The starting design is an 82-residue minibinder modelled with three helices against its target, a Desulfovibrionaceae response regulator containing a CheY-like receiver domain and an AraC-type DNA-binding domain. Every structure and binding outcome here is a computed prediction, and none comes from an assay.

Target sequence: MNRPSVPADGAAPITSATPAAPAEGTMAPAAPPSSRRRRLLLAEDSESNRALVSLFLKNEPYDIAMAGTGREAVALFAAGPFDLVLMDMEMPEMDGCAATEAIRRLEAATGAAPTPVLMLSAHTFREYEERGRRAGCDGFLAKPINKATLVRILADLLAARPPAGPGRG

Starting binder sequence: DALKELIEEIMEIYREFMEEAKGGNPDKFKRLKSRLIKRMIRAIRRYARSASDGDEEERKALRIRMRAAKKILNEVFKPEEQ

Predicted complex (target, then binder):
């Protein structure tokens, strides 16, 4: 039974980050460029669900932008970059599939690499997943969202990818 | 930080738009949408300029991104038809 693991490029299980020989003295703590917090965009129309995700991730090294509608999510994404998008499929006015399609069109027009998009859905049957995949998402999380599952999936996906972005840092 | 400030500005612009657009007729909606998109694009451009070091390649990429963002936002904020 395998834990999710980095694709086997390099096969060396390490690394990248640091093993950090812990500090000798107190100066080691600041390795700023490689410690940039990951930027997440959460699109969810329920205020309580947005608060729940914020609570679930409060001890994780993420900066989370919150959108309450699909249109708002697209507008915030245009401000990007983001390292990952959590997209509720069922939002009024513009659902998550339509918002994901708009995001993919923006990325195509700018030549940007696709940002991981995880759909959040209370419905997990095949037709729903096919619709989300056709819109361009990369995966699904079932609602109600489980904290341990959310934390683990985010860590796995983000560990496999370099920080998105302009390379400021 | 600057990204948090941008996000708060975008959210405020959007919320003001939603409040003003309630019950509006199509002509009012069109004027509000135009103002919304201009404000959002201005805020995003300001943030992106402060985040880049003025590199010519980054400025070109920014112009492409802003043009694409404006096109997409106009499509996303179309009024309901029919």
């Amino acid at each position: 039974m395998n834990r999710p693991s980095v694709p086997a490029d390099g096969a060396a299980p390490i690394t990248s980050a640091t093993p950090a020989a812990p500090a000798e003295g107190t100066m080691a703590p600041a390795a700023p460029p490689s410690s940039r917090r990951r930027r997440l965009l959460l699109a969810e129309d329920s205020e309580s669900n947005r608060a729940l995700v914020s609570l679930f991730l409060k001890n994780e090294p993420y900066d989370i932008a919150m959108a309450g509608t699909g249109r708002e999510a697209v507008a915030l994404f245009a401000a990007g970059p983001f390292d990952l998008v959590l997209m509720d499929m069922e939002m009024p006015e513009m659902d998550g599939c339509a918002a994901t399609e708009a995001i993919r069109r923006l990325e195509a027009a700018t030549g940007a690499a696709p940002t991981p998009v995880l759909m959040l859905s209370a419905h997990t049957f095949r037709e729903y997943e096919e619709r989300g995949r056709r819109a361009g998402c990369d995966g699904f999380l079932a609602k109600p969202i489980n904290k341990a599952t959310l934390v683990r999936i985010l860590a796995d996906l983000l560990a496999a990818r370099p920080p998105a972005g302009p390379g400021r840092g | 930080d600057a990204l948090k400030e941008l996000i708060e500005e975008i959210m405020e612009i959007y919320r003001e738009f939603m409040e003003e657009a309630k019950g509006g007729n199509p002509d009012k909606f069109k004027r509000l949408k135009s103002r919304l998109i201009k404000r959002m694009i201005r805020a995003i451009r300001r943030y992106a300029r402060s985040a880049s070091d003025g590199d010519e390649e980054e400025r070109k990429a920014l112009r492409i991104r802003m043009r694409a963002a404006k096109k997409i936002l106009n499509e996303v904020f179309k009024p309901e038809e029919q």

The binder's first helix lies along the target's Glu72, Leu76 and Ala79, while its second covers target Ala75, Ala78 and Ala79. Its third runs from the target's Thr110, past Leu106 and Arg105, to Arg71. Each round alters the template, meaning the best design so far, and is judged against it.

In round one, which direction does affinity move with binder Ile44 to Met? The isoleucine, in the second helix, rests on the target's Ala78 and Ala79.

Prediction: Sharply upward, and Met44 enters the template. It touches the same alanines, so the likely advantage is an unbranched, flexible chain that settles more easily over their small methyl groups. The first helix adjusts too: binder Asp1 gains a salt bridge to target Arg39 and binder Leu3 reaches target Pro81, while binder Ile7 leaves target Ala65 and binder Met11 leaves target Glu72.

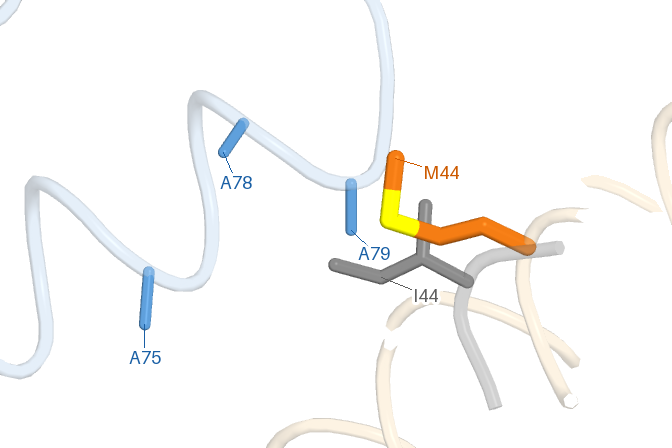
Ile44 to Met beside target Ala75, Ala78 and Ala79, with the old side chain gray, the new one orange and target residues blue. Each close-up shows one of several predicted models, with close polar atoms joined by dashes; only those that persist from model to model count as bonds in the text.

How would you characterise the binding outcome of binder Met11 to Ser in round two? This first-helix methionine leans on the target's Leu76.

Prediction: Improved binding, so Ser11 is carried forward. The serine trades that nonpolar contact for a hydrogen bond to target Glu72, and binder Lys78 gains a backbone hydrogen bond to target Arg71. A small hydroxyl probably suits the neighbouring carboxylate better than a long, greasy chain does.

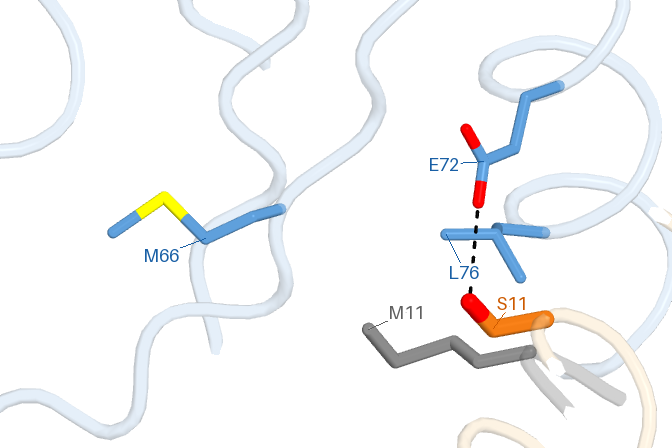
Met11 to Ser near target Met66, Glu72 and Leu76.

Is round three, with binder Leu3 to Gln and Ile72 to Tyr, likely to gain or lose affinity? Leu3, in the first helix, touches target Arg39, Gly80 and Pro81. Ile72, in the third, sits against target Arg105 and Leu106.

Prediction: Likely to lose a great deal, and the template stands. Gln3 stays on target Arg39 and hydrogen-bonds to the Gly80 backbone but leaves Pro81. Tyr72 exchanges target Arg105 for Ala109, and binder Met44 slips off target Ala78. The bulky ring may disturb the packing, though either substitution could be responsible.

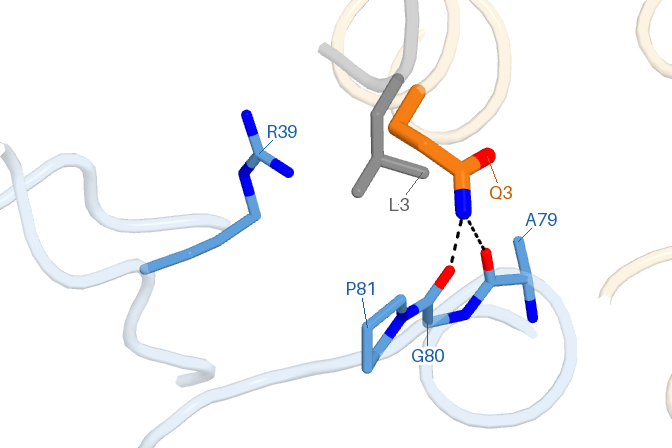
Leu3 to Gln near target Arg39, Gly80 and Pro81.

Would you label round four, binder Ile10 to Trp with Arg65 to Leu, a gain, a loss or neutral? Ile10, in the first helix, covers target Ala75 and Leu76. Arg65, in the third, hydrogen-bonds to the backbone of target Phe77 and Ala78 and touches Thr110.

Prediction: A large loss, and neither is kept. The variant has no reliable placement on the target. Leucine's side chain cannot donate hydrogen bonds, and tryptophan may be too large for its site, but the pairing leaves their effects entangled.

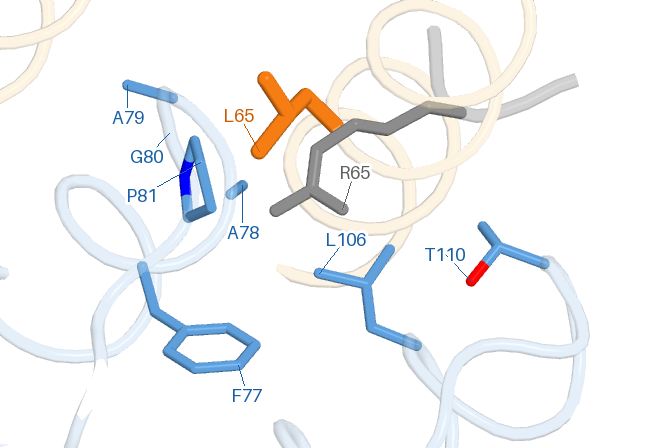
Arg65 to Leu, overlaid on the template's pose, near target Phe77, Ala78 and Thr110.

Would you expect round five, binder Met44 to Leu with Val76 to Leu, to destabilise the complex? Met44 lies over target Ala78 and Ala79. Val76, in the third helix, touches target Arg71, Val74 and Met94, and makes a backbone hydrogen bond to Arg71.

Prediction: Yes, the complex is likely much less stable, so both are dropped. Binder Leu76 keeps the valine's contacts, but Leu44 loses target Ala78. The backbone hydrogen bonds involving binder Arg65 and Lys78 also vanish. Branching at position 44 may fit poorly, as the earlier isoleucine suggests, although extra bulk at 76 could contribute.

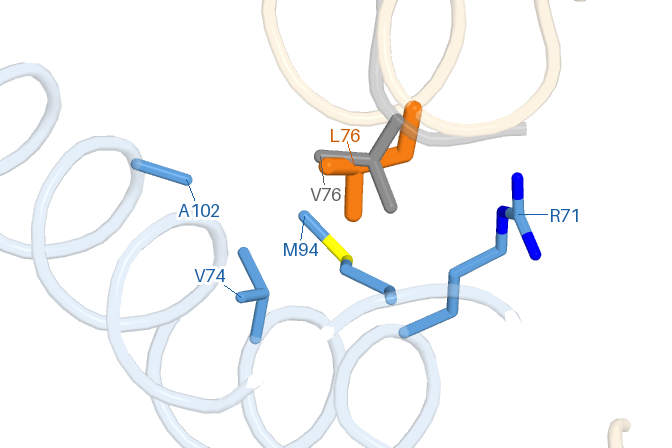
Val76 to Leu among target Arg71, Val74 and Met94.

In round six, which way does affinity go with binder Ile64 to Lys and Arg65 to Tyr? These third-helix neighbours both touch target Thr110, and the arginine also bonds to the backbone of target Phe77 and Ala78.

Prediction: Steeply downward, leaving the template as it is. No dependable bound arrangement emerges. Tyrosine probably cannot reproduce arginine's hydrogen bonding, while lysine puts a charge at a nonpolar contact, and either might account for the decline.

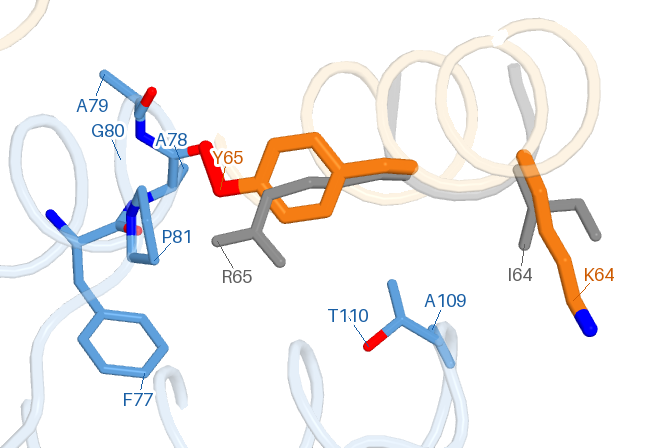
Ile64 to Lys and Arg65 to Tyr near target Phe77, Ala78 and Thr110.

What is the binding outcome of round seven, binder Val76 to Thr? The valine nestles among target Arg71, Val74 and Met94.

Prediction: Essentially unchanged binding, and the template keeps valine. Threonine preserves those contacts and the backbone hydrogen bond to target Arg71, which binder Tyr14 now touches as well. Its similar size and shape probably explain why the hydroxyl is tolerated.

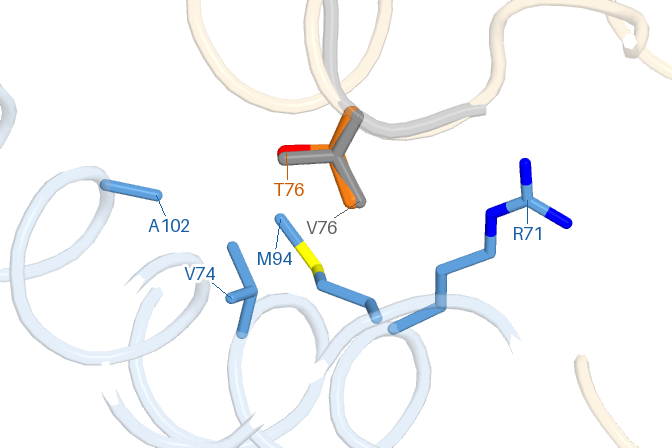
Val76 to Thr beside target Arg71, Val74 and Met94.

Does binder Asn25 to Asp stand to gain or lose affinity in round eight? The asparagine sits in a loop and has no lasting contact with the target.

Prediction: Likely neither; affinity probably holds, and Asn25 stays. Aspartate is equally detached from the target, so its added charge presumably has little to act on.

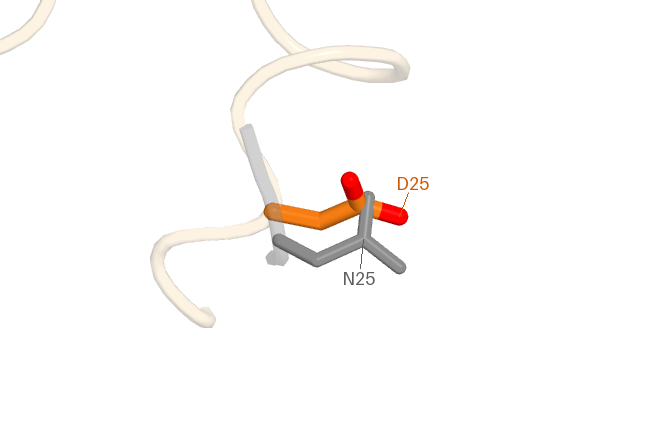
Asn25 to Asp, with no target residue near enough to draw.

Is round nine, binder Arg65 to Ala, a gain, a loss or neutral? The arginine reaches the backbone of target Phe77 and Ala78 and lies against Thr110.

Prediction: A heavy loss, so Arg65 remains. The model can no longer place the binder with confidence. This lone substitution shows that the arginine matters in its own right, probably because its guanidinium group caps the carbonyls exposed at the end of a target helix. Its removal could be enough to explain rounds four and six.

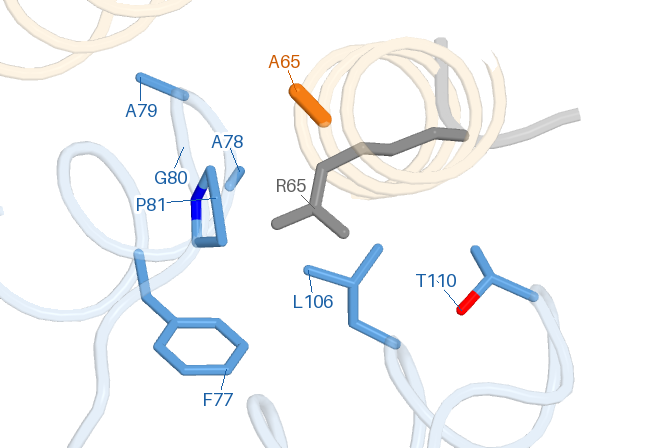
Arg65 to Ala, overlaid on the template's pose, near target Phe77, Ala78 and Thr110.

Should binder Glu75 to Arg with Phe77 to Ala destabilise the complex in round ten? Both are in the third helix, where Glu75 forms a salt bridge with target Arg105 and Phe77 rests against target Arg71.

Prediction: Yes, probably severely, and the pair is discarded. The binder's position becomes uncertain. Arg75 would face a like charge, and alanine removes the ring that lay against target Arg71. Both are plausible causes, and neither is tested alone.

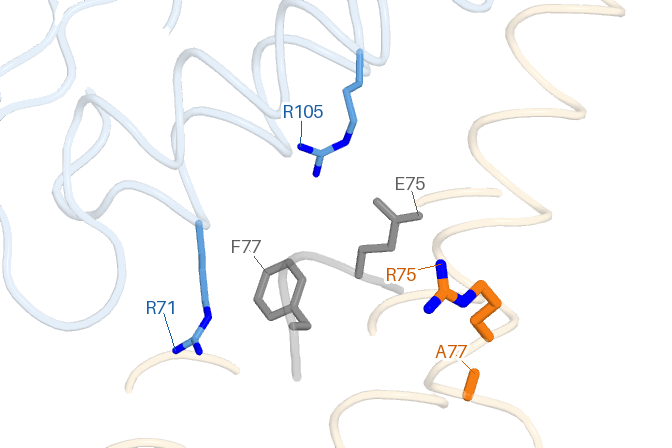
Glu75 to Arg and Phe77 to Ala, overlaid on the template's pose, near target Arg71 and Arg105.

Where does affinity head in round eleven, with binder Ala69 to Glu? This third-helix alanine only grazes the target's Ala78 and Leu106.

Prediction: Far downward, and alanine is retained. No convincing complex is modelled. Glutamate would probably force both bulk and charge into a tight nonpolar gap, so a residue with little contact can still matter by being small.

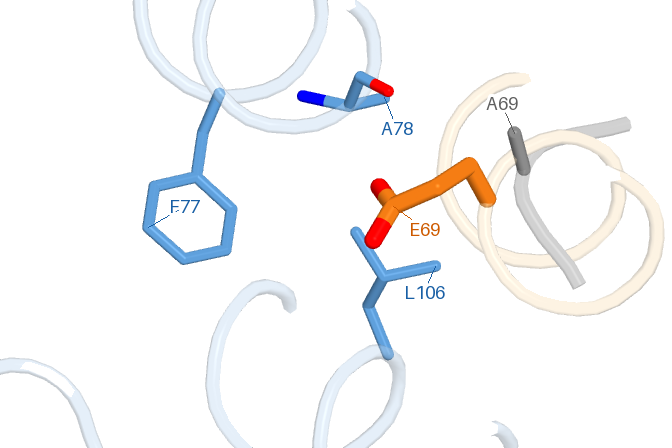
Ala69 to Glu, overlaid on the template's pose, near target Phe77, Ala78 and Leu106.

How does binding fare in round twelve, with binder Ile64 to Val? The isoleucine's partner is target Thr110.

Prediction: Binding is about the same, and Ile64 stays. Valine still reaches target Thr110, suggesting that isoleucine's extra carbon adds little. The backbone hydrogen bond between binder Lys78 and target Arg71 disappears without evident cost.

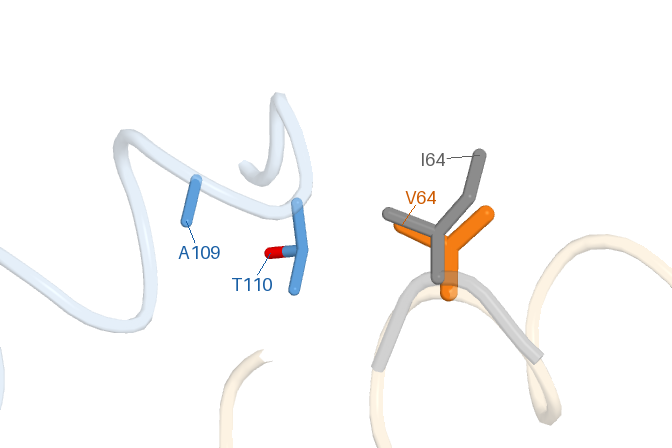
Ile64 to Val beside target Ala109 and Thr110.

Is binder Ile72 to Phe, in round thirteen, likely to raise or lower affinity? The isoleucine fits against target Arg105 and Leu106.

Prediction: Likely to lower it greatly, so the template keeps Ile72. Phenylalanine touches target Arg105 but loses Leu106. Binder Glu75 also loses its salt bridge to target Arg105, and binder Lys78 its bond to target Arg71, despite new contacts along the first helix. A rigid ring seems to fit badly here, which agrees with the tyrosine in round three.

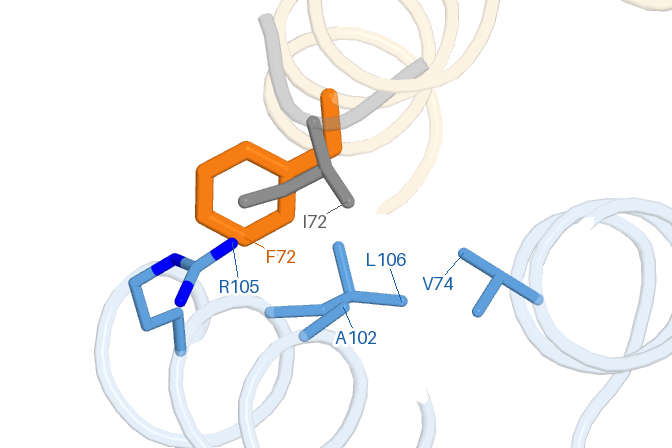
Ile72 to Phe among target Val74, Ala102, Arg105 and Leu106.

Does round fourteen, binder Arg65 to Phe with Ile72 to Leu, count as gain, loss or neutral? Arg65 bonds to the backbone of target Phe77 and Ala78, while Ile72 meets target Arg105 and Leu106.

Prediction: A major loss, and neither is adopted. The binder finds no trustworthy docking position. Removing the arginine's hydrogen bonds is probably sufficient, so the round says little about leucine at 72.

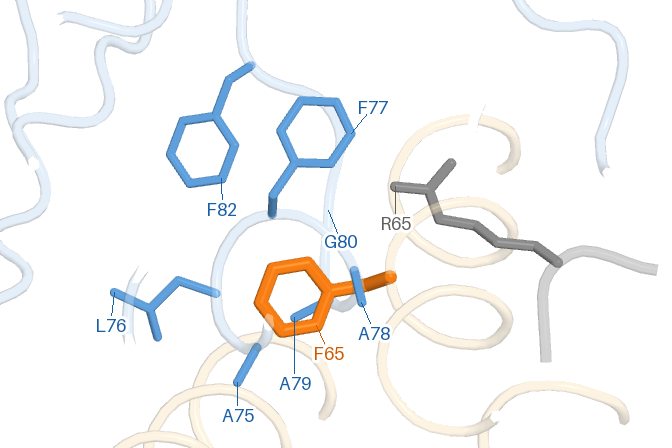
Arg65 to Phe, overlaid on the template's pose, near target Phe77, Ala78 and Gly80.

Would binder Val76 to Ser destabilise the complex in round fifteen? Valine touches target Arg71, Val74 and Met94, with a backbone hydrogen bond to Arg71.

Prediction: No, stability likely stays about the same, and the template is unaltered. Serine keeps the backbone bond and the contact with target Met94, loses Val74, and adds a hydrogen bond to Arg71 that may compensate. The binder also shifts, rearranging its first-helix contacts, so the similar outcome comes from a somewhat different fit.

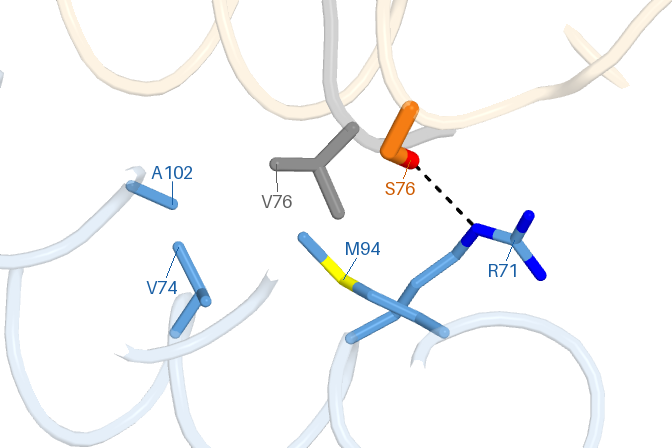
Val76 to Ser near target Arg71, Val74 and Met94.

In round sixteen, which direction does affinity take with binder Gly54 to Lys? This loop glycine makes no persistent contact with the target.

Prediction: Nowhere much; it stays put, and glycine remains. Lysine does not engage the target either, and presumably points into solvent.

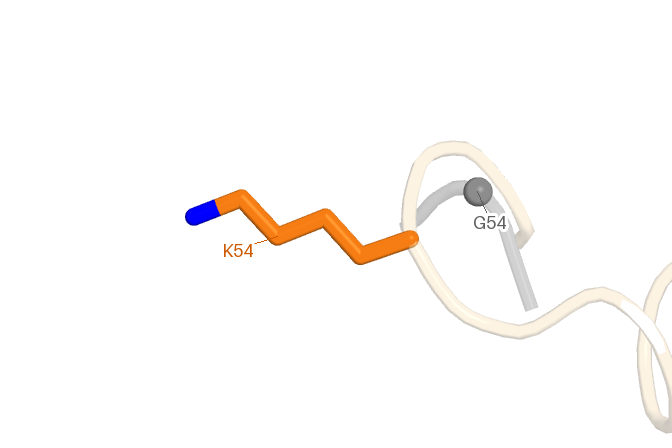
Gly54 to Lys, with no target residue within drawing range.

How would you describe binding in round seventeen, with binder Ile7 to Leu and Lys33 to Arg? Ile7, in the first helix, touches target Leu76 and Phe82. Lys33, in the second, has no regular target partner.

Prediction: Improved binding, and both enter the template. Leu7 meets the same target residues, Arg33 stays clear of the target, and binder Ile64 leaves target Thr110. The contacts do not explain the gain. Leucine may fit more snugly or arginine may steady the binder's helix, but neither can be credited alone.

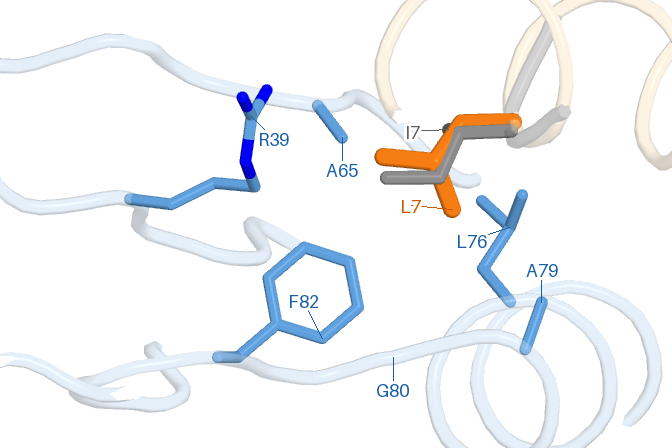
Ile7 to Leu near target Leu76, Ala79 and Phe82.

This variant is the best design overall, predicted to bind far better than the start. It carries Ile7 to Leu, Met11 to Ser, Lys33 to Arg and Ile44 to Met, and its interface is modelled with confidence.

Final binder sequence: DALKELLEEISEIYREFMEEAKGGNPDKFKRLRSRLIKRMIRAMRRYARSASDGDEEERKALRIRMRAAKKILNEVFKPEEQ

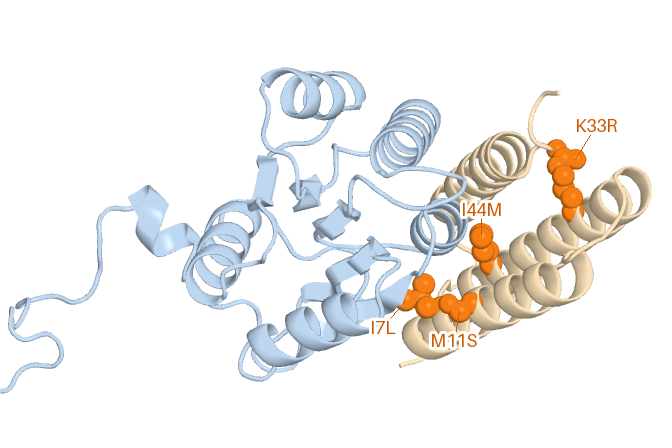
The final complex, with the target pale blue, the binder pale orange and side chains that differ from the start as orange spheres.

For this target, the predictions favor nonpolar cover over its Ala75, Leu76, Ala78, Ala79 and Phe82, supplied by binder Leu6, Leu7, Ile10, Met40, Leu73 and especially a flexible methionine at 44. They favor arginine at binder position 65, bonding to the target's Ala78 backbone, and a small hydrogen-bond donor at 11, facing target Glu72. Binder Ile72 suits the target's Arg105 and Leu106, and alanine suits the narrow space at binder position 69. Binder Glu75 and Phe77 are best kept against target Arg105 and Arg71, though they were only tested together.

The predictions leave room for valine at binder position 64, threonine or serine at 76, and the loop substitutions tried at 25 and 54. They argue against replacing binder Arg65, putting an aromatic ring at 72, or pushing a large, charged side chain into 69.